Changing a nanobody against a hemerythrin-like protein

The target was a hemerythrin-like metal-binding protein from Chlorobiales, possibly a single domain of it. The site was a largely helical surface that mixed charged and polar side chains with aliphatic and aromatic ones.

Target sequence: MGFALTPWSSDFENGIIWQDLQHRELVQAVHKLYGAIASKQDDSVIQSIIEFLHDYTKNHFDMEERYMEETHYPELLSHVERHKEFIDMLENFEAERVQSKYMANLSLCYDLNEWTLKHIRTYDRQLAIFLQNERGLAF

Starting nanobody: QVQLQESGGGLVQAGGSLRLSCAASGSVSGPNYLTWYRQAPGKQREWVATMFYGGFTEYASSVEGRFTLSRDNAKNTVYLQMNSLKPEDTAVYYCNLIDEPREYWGQGTQVTVSS

The predicted pose of the binder on its target:
């Protein structure tokens, strides 16, 4: 089994410019992590990409959660739980990667990518539709 | 508030180079994205290239390999290095900044490539 990552495509765009740009960059960062592991780049390079992912996902999730709070989004609590799942996946990857086999680390990057794209097409799409229906919001 | 100022346009012979600058003044919060667009007379505005917050870059196929984005964070400036210029690159070039929820546009800078 190859761990070919599902590529970004316009099918993942939800119609909110900042969200689509942030989603695009998250996917780019996961692909960069996969590439760094696959080419066996230095640990410092891999760690810097992981740090970017932590900081960037925190900013991205905080922004989505702020809009969910401001609009009283009905699925706020379940959506926040989905965000915690990603953070837990990333933390687990970071904690285990030094001790894990090469192929296991690639498999975990595959899982991060698949989770991200599924989340974008399902939970984030539902949020985007809701936010676009709220008149008076700046997007 | 952010204001964007493009500079670096001008007249150049085909095969030549120009470097465009987009300098941002004011406060920029959180993740932001700087995009270059261009518009030739009588044509629709065309996406050229995007600088992502984390430093990733993407280019339109018509310019890939010839144009390169770079960023100087100390000066809040993004550069578009344009090499191997062709007459079809002639346009007004605009920079655009997305700093959610806000979008900013520069006034544009003219690039003219003579054959």
């Amino acid at each position: 089994m190859g761990f070919a990552l599902t590529p970004w495509s316009s099918d993942f765009e939800n119609g909110i410019i900042w969200q689509d740009l942030q989603h695009r960059e998250l996917v780019q960062a996961v692909h960069k992590l996969y590439g760094a592991i696959a080419s066996k780049q230095d640990d410092s390079v891999i760690q810097s990409i992981i740090e970017f992912l932590h900081d960037y996902t925190k900013n991205h999730f905080d922004m989505e959660e702020r809009y969910m709070e401001e609009t009283h989004y009905p699925e706020l609590l379940s959506h926040v739980e989905r965000h915690k799942e990603f953070i837990d996946m990333l933390e687990n990857f970071e904690a285990e990667r030094v001790q894990s086999k090469y192929m296991a680390n690639l498999s975990l990057c595959y899982d991060l990518n698949e989770w991200t794209l599924k989340h974008i097409r399902t939970y984030d799409r539902q949020l985007a539709i809701f936010l676009q229906n709220e008149r008076g919001l700046a997007f | 508030q952010v204001q964007l100022q493009e500079s670096g346009g001008g007249l150049v012979q085909a095969g030549g180079s120009l470097r465009l600058s987009c300098a941002a003044s004011g406060s920029v919060s959180g993740p932001n994205y700087l995009t270059w667009y261009r518009q030739a007379p009588g044509k629709q505005r065309e996406w050229v290239a995007t600088m992502f917050y984390g430093g990733f870059t993407e280019y339109a196929s018509s310019v890939e390999g010839r144009f390169t984005l770079s960023r100087d964070n100390a000066k809040n400036t993004v550069y578009l290095q344009m090499n191997s210029l062709k007459p079809e690159d002639t346009a007004v070039y605009y920079c655009n900044l997305i700093d959610e929820p806000r979008e900013y546009w520069g006034q544009g800078t003219q690039v003219t490539v003579s054959s």

Residues are numbered sequentially along each chain, not by an antibody scheme. Every structure and every effect on binding described here was computed, not measured. Each candidate was made from, and compared with, the best design so far, called the parent sequence. All changes were in the nanobody.

Candidate 1 was Y33N/E100D. In CDR1, Y33 had lain against target L21 and Q22 and hydrogen-bonded to Y56. In CDR3, E100 had met target W18, M63 and Y67 and formed a salt bridge with R66. Predicted affinity fell, and the complex could not be modelled reliably. Both replacements were smaller, so either may have left its partners out of reach.

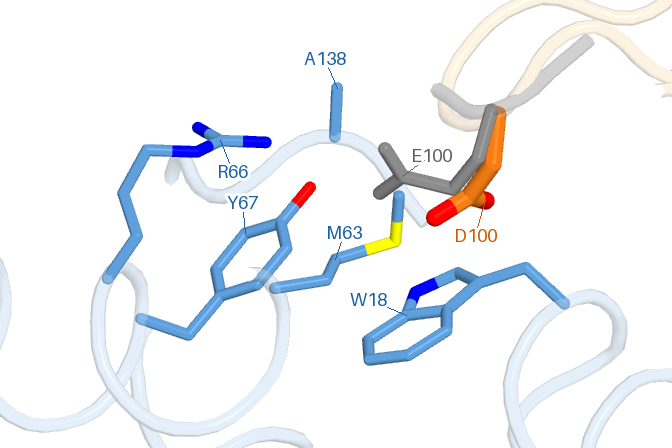
E100D on the parent's pose near target W18, M63, R66 and Y67, with the old side chain gray, the new one orange and target residues blue. The close-ups each come from a single predicted structure, whose polar contacts are dashed; the description keeps to bonds found in a majority of the models.

Candidate 2, P31L/Y33E, altered two CDR1 residues that had both touched target Y56, with Y33 also covering L21 and Q22. It underperformed in silico and had no dependable placement. A carboxylate probably suited the greasy target L21 poorly, though P31L may have shared the blame.

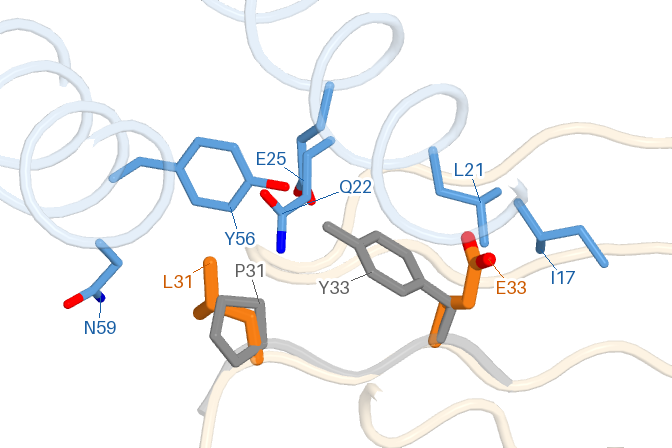
P31L/Y33E on the parent's pose, with target L21, Q22 and Y56.

Candidate 3 carried G54P, in CDR2, where the glycine backbone had hydrogen-bonded to target E25. Predicted affinity fell, and the binding mode became uncertain. Proline has no amide hydrogen to offer a carboxylate and restricts the backbone, either of which could have disrupted this contact.

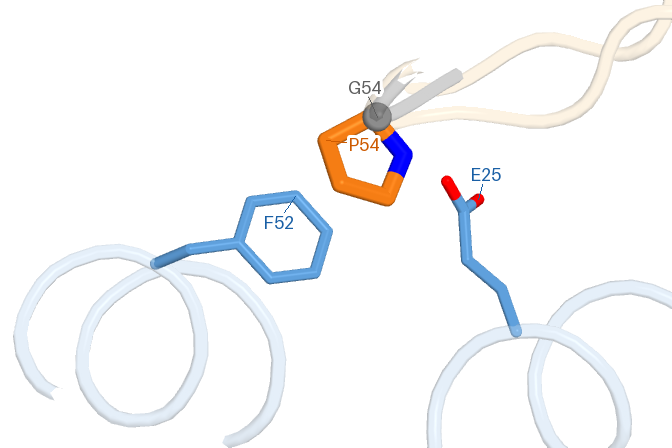
G54P on the parent's pose, beside target E25 and F52.

Candidate 4 was Y53W/P101F. In CDR2, Y53 had rested against target Y56 and bonded to E25 through its backbone, while P101 in CDR3 only grazed target Y67. It outperformed the parent sequence by a wide margin in silico and replaced it. W53 kept both contacts and also reached target N59, whereas F101 stayed peripheral. The backbones of nanobody G55 and F56 now bonded to E25 too, and F56 met target F52, although the P31 contact with Y56 and the Y33 contact with Q22 disappeared. A better seated CDR2 plausibly explained the gain, but neither change was tried alone.

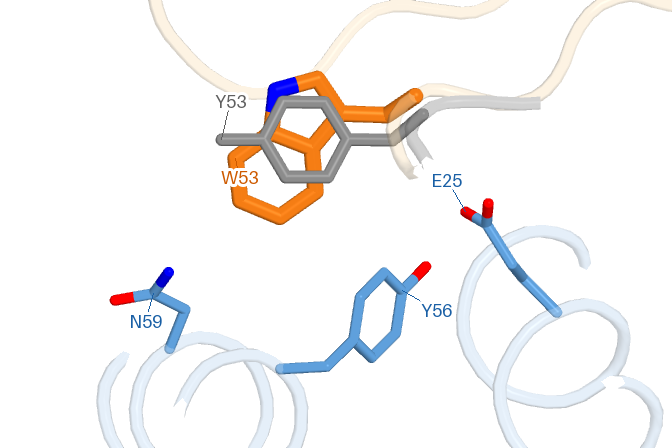
Y53W, with target E25, Y56 and N59.

Candidate 5 combined Y33F/L34M in CDR1. Y33 had been touching target L21 and hydrogen-bonding to Y56, and L34 had no lasting target contact. Predicted affinity rose, making this the new parent sequence. F33 gave up the hydrogen bond but covered both L21 and Q22, and nanobody I98 reached target F139. M34 stayed off the interface. The ring apparently mattered more than its hydroxyl, though methionine may have helped indirectly.

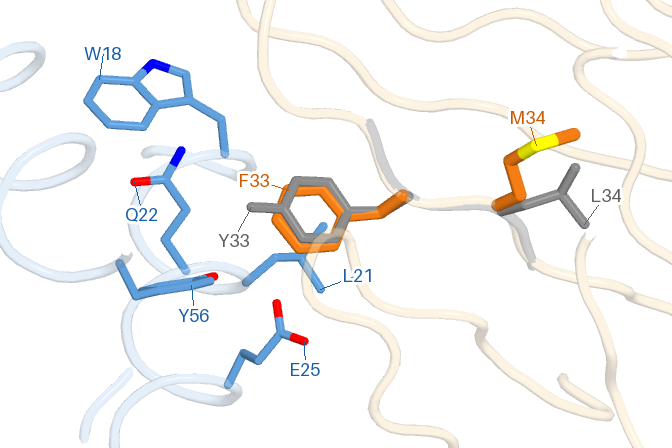
Y33F/L34M, with target L21, Q22 and Y56.

Candidate 6 was F52R/E103W. Nanobody F52, in CDR2, had lain against target R24 and E25, and E103, in CDR3, against target F139. Predicted affinity fell steeply, with no trustworthy model of the complex. Replacing a flat ring with a positive charge beside R24 may have been costly, as may the bulk of W103.

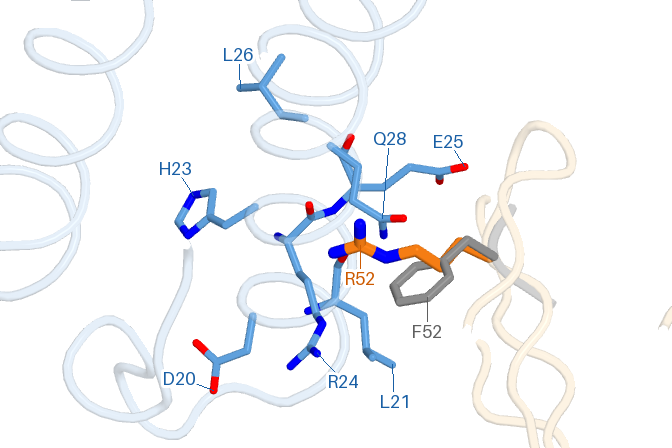
F52R on the parent's pose, near target L21, R24 and E25.

Candidate 7 made two CDR3 changes, E100D/R102Q. E100 had contacted target M63, paired with R66, and both leaned on and hydrogen-bonded to Y67. R102 only brushed target F139. The candidate underperformed badly in silico. D100 retained M63 and the salt bridge and bonded to Y67 through its backbone, but no longer nestled against that tyrosine, and Q102 made no consistent contact. As aspartate also featured in candidate 1, glutamate's extra length may have mattered, though neither candidate isolated it.

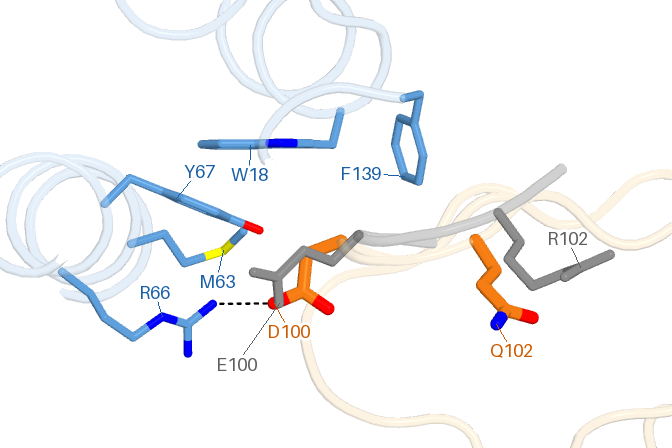
E100D/R102Q, with target M63, R66, Y67 and F139.

Candidate 8, G54T, returned to the glycine whose backbone bonded to target E25. Predicted affinity fell sharply, and the nanobody could not be placed with confidence. Threonine keeps the amide hydrogen that proline lacks, so the two results together suggested that this turn needed glycine's small size or backbone freedom.

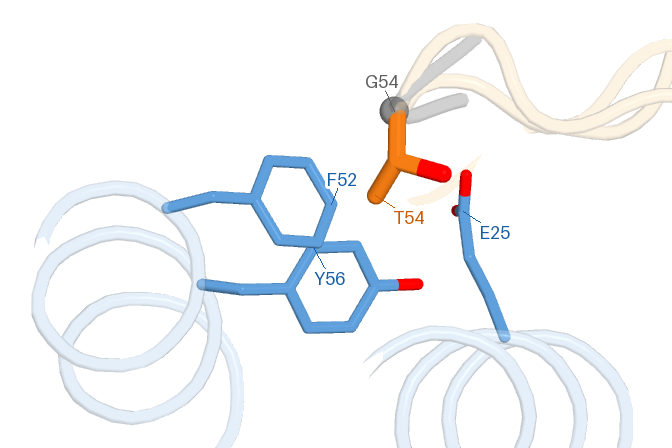
G54T on the parent's pose, among target E25, F52 and Y56.

Candidate 9 was G55F/F101L. G55 had supplied another backbone bond to target E25, and F101 had skimmed target Y67 and F139. It greatly underperformed in silico, leaving its binding mode unresolved. A large ring could have distorted the CDR2 turn, but the loss of the ring at 101 could also have counted.

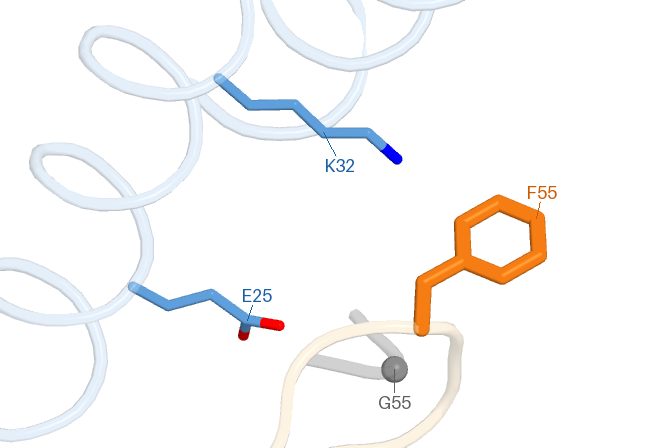
G55F on the parent's pose, near target E25 and K32.

In candidate 10, F52N/E58L, both changes lay in CDR2. Nanobody F52 had covered target R24 and E25, while E58 formed a salt bridge with R24 and a hydrogen bond with Q28. There was a large fall in predicted affinity, and no reliable structure emerged. Leucine could make neither polar interaction and asparagine offered little surface, so both probably loosened the hold around R24.

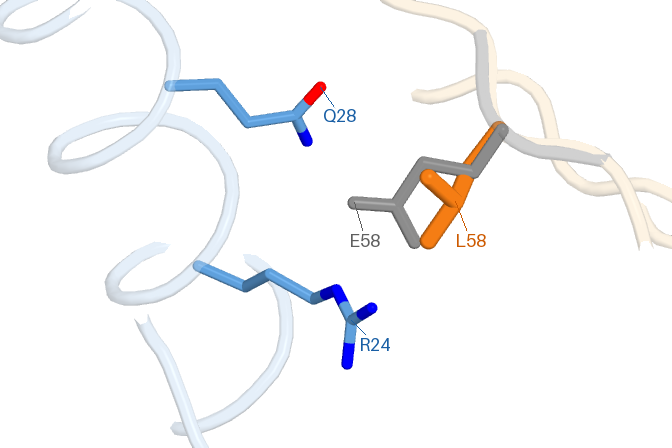
E58L on the parent's pose, facing target R24 and Q28.

Candidate 11, F33Y/F101P, restored two starting residues. F33 had sat against target L21 and Q22, and F101 at the fringe of target Y67 and F139. Predicted affinity fell a long way. Y33 regained its hydrogen bond to target Y56, and nanobody E100 picked up target W18. However, P31 lost contact with target M63, and the G55 and F56 backbones let go of E25. Those backbone bonds had coexisted with Y33 in candidate 4, and W53 was still present here, which hinted that F101 supported the arrangement indirectly.

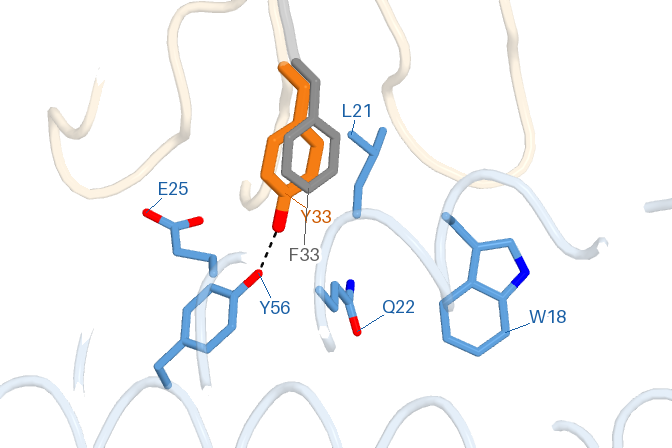
F33Y, with target L21, Q22, E25 and Y56.

Candidate 12 was F52Y/G54P, changing the nanobody ring that lay on target R24 and E25 and a glycine that bonded to E25. It underperformed heavily in silico, without a credible docked position. G54P had already been harmful alone, so little could be inferred about the tyrosine.

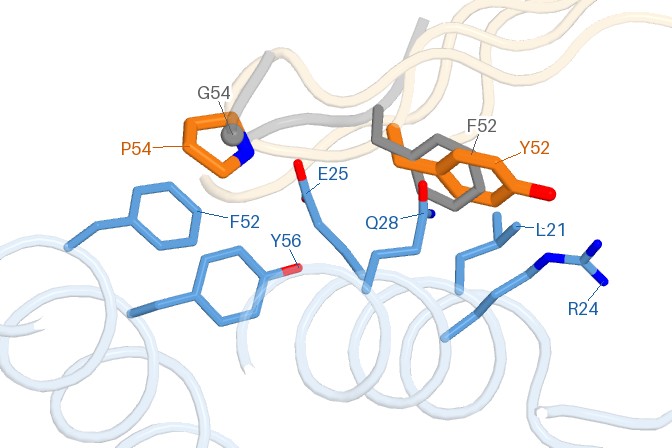
F52Y/G54P on the parent's pose, near target R24, E25 and Y56.

Candidate 13 carried D99N, at a CDR3 position only faintly in contact with target W18 and F139. It outperformed the parent sequence in silico and took its place. N99 touched the same residues just as lightly, so the contacts did not explain the gain. Removing a negative charge near an acidic target was one possible reason.

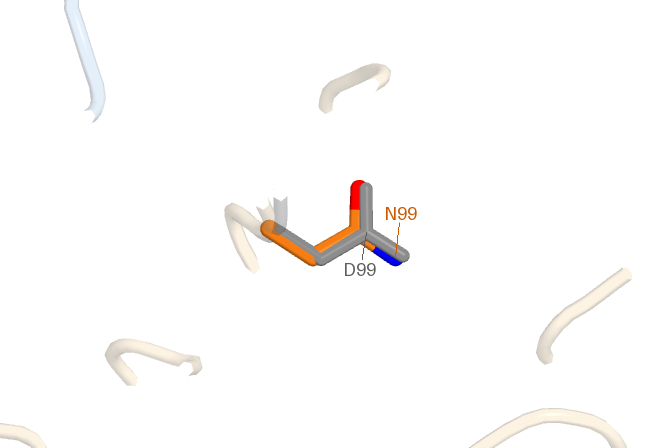
D99N, with no target residue close enough to be drawn.

Candidate 14 was F52L/E58R. Nanobody F52 had rested on target R24 and E25, and E58 had engaged R24 and Q28. Predicted affinity fell markedly, and the model gave no secure placement. Arginine at 58 would have turned a salt bridge into repulsion from R24, and leucine may have been a poor substitute for the flat ring.

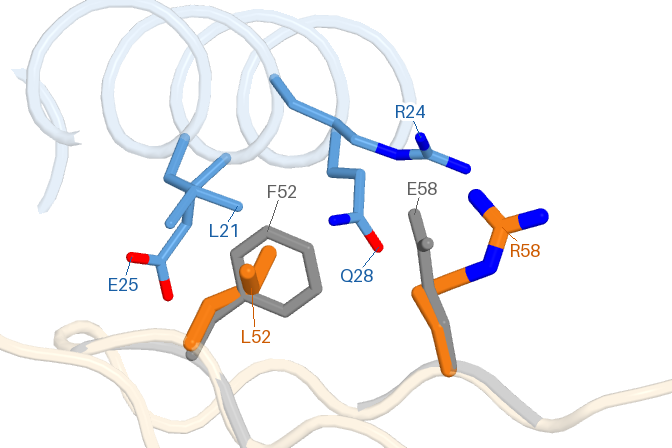
F52L/E58R on the parent's pose, with target R24, E25 and Q28.

Candidate 15 was F56M/R102G. In CDR2, F56 had spread across target E25, Q28, A29, K32 and F52 and bonded to E25 through its backbone, while R102 lightly touched target F139. Predicted affinity was essentially unchanged, and the parent sequence was kept. M56 preserved the backbone bond and lay along target R24, E25 and Q28, and G102 remained marginal. Nanobody F52 gained target L21, while E58 lost its hydrogen bond to Q28. These shifts may have cancelled out. Arginine at 102 seemed dispensable, pointing further toward D100 as the problem in candidate 7.

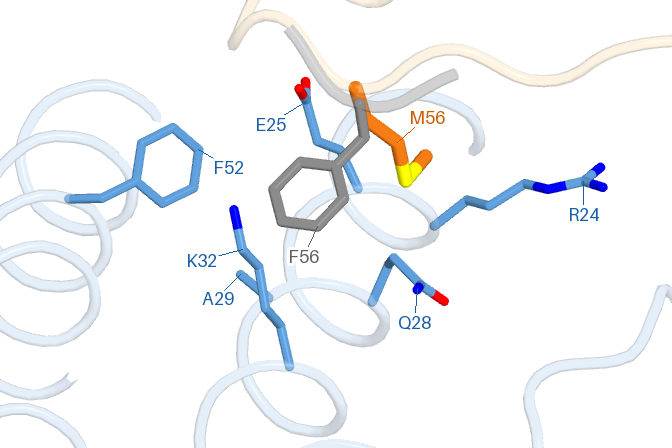
F56M, with target R24, E25, Q28, A29, K32 and F52.

Candidate 16 was F52P/N99H. Nanobody F52 had lain against target R24 and E25, and N99 had grazed target W18 and F139. It underperformed by a wide margin in silico. The nanobody adopted a different pose, in which neither new residue held a stable target contact. Proline probably removed useful surface and strained CDR2, although histidine's share was unknown.

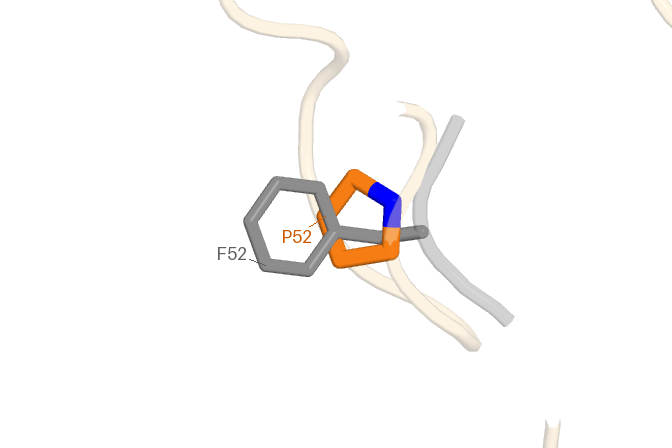
F52P, with the parent nanobody laid onto the new pose and no target residue close enough to be drawn.

The best design overall was candidate 13, which carried Y33F/L34M/Y53W/D99N/P101F. It far outperformed the starting nanobody in silico, with a confidently modelled interface.

Final sequence: QVQLQESGGGLVQAGGSLRLSCAASGSVSGPNFMTWYRQAPGKQREWVATMFWGGFTEYASSVEGRFTLSRDNAKNTVYLQMNSLKPEDTAVYYCNLINEFREYWGQGTQVTVSS

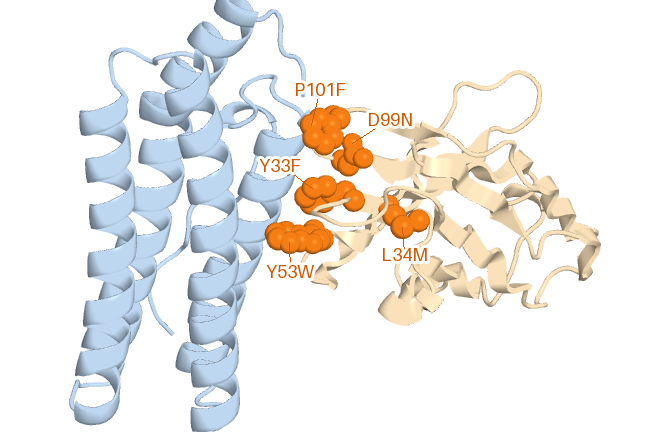
The final complex, with the target pale blue, the nanobody pale orange and side chains that differ from the start as orange spheres.

For this target, the predictions favored a CDR2 backbone that hydrogen-bonded to target E25 from positions 53 to 56, with glycine at 54 and probably 55. Around it, they favored phenylalanine at 52 against target R24 and E25, tryptophan at 53 against Y56 and N59, and glutamate at 58 for R24 and Q28. Position 56 appeared to accept either phenylalanine or methionine. Nanobody F33 and the unvaried I98 covered the nonpolar patch at target L21, while E100 reached M63, R66 and Y67. At the edge, asparagine was preferred to aspartate at 99, and phenylalanine at 101 seemed worth keeping.

The clearest things to avoid were proline and threonine at 54. The predictions also disfavored asparagine or glutamate at 33, replacing the ring at 52, bulk at 55, removing the acid at 58 and shortening the one at 100, although each of these was seen only alongside a second change.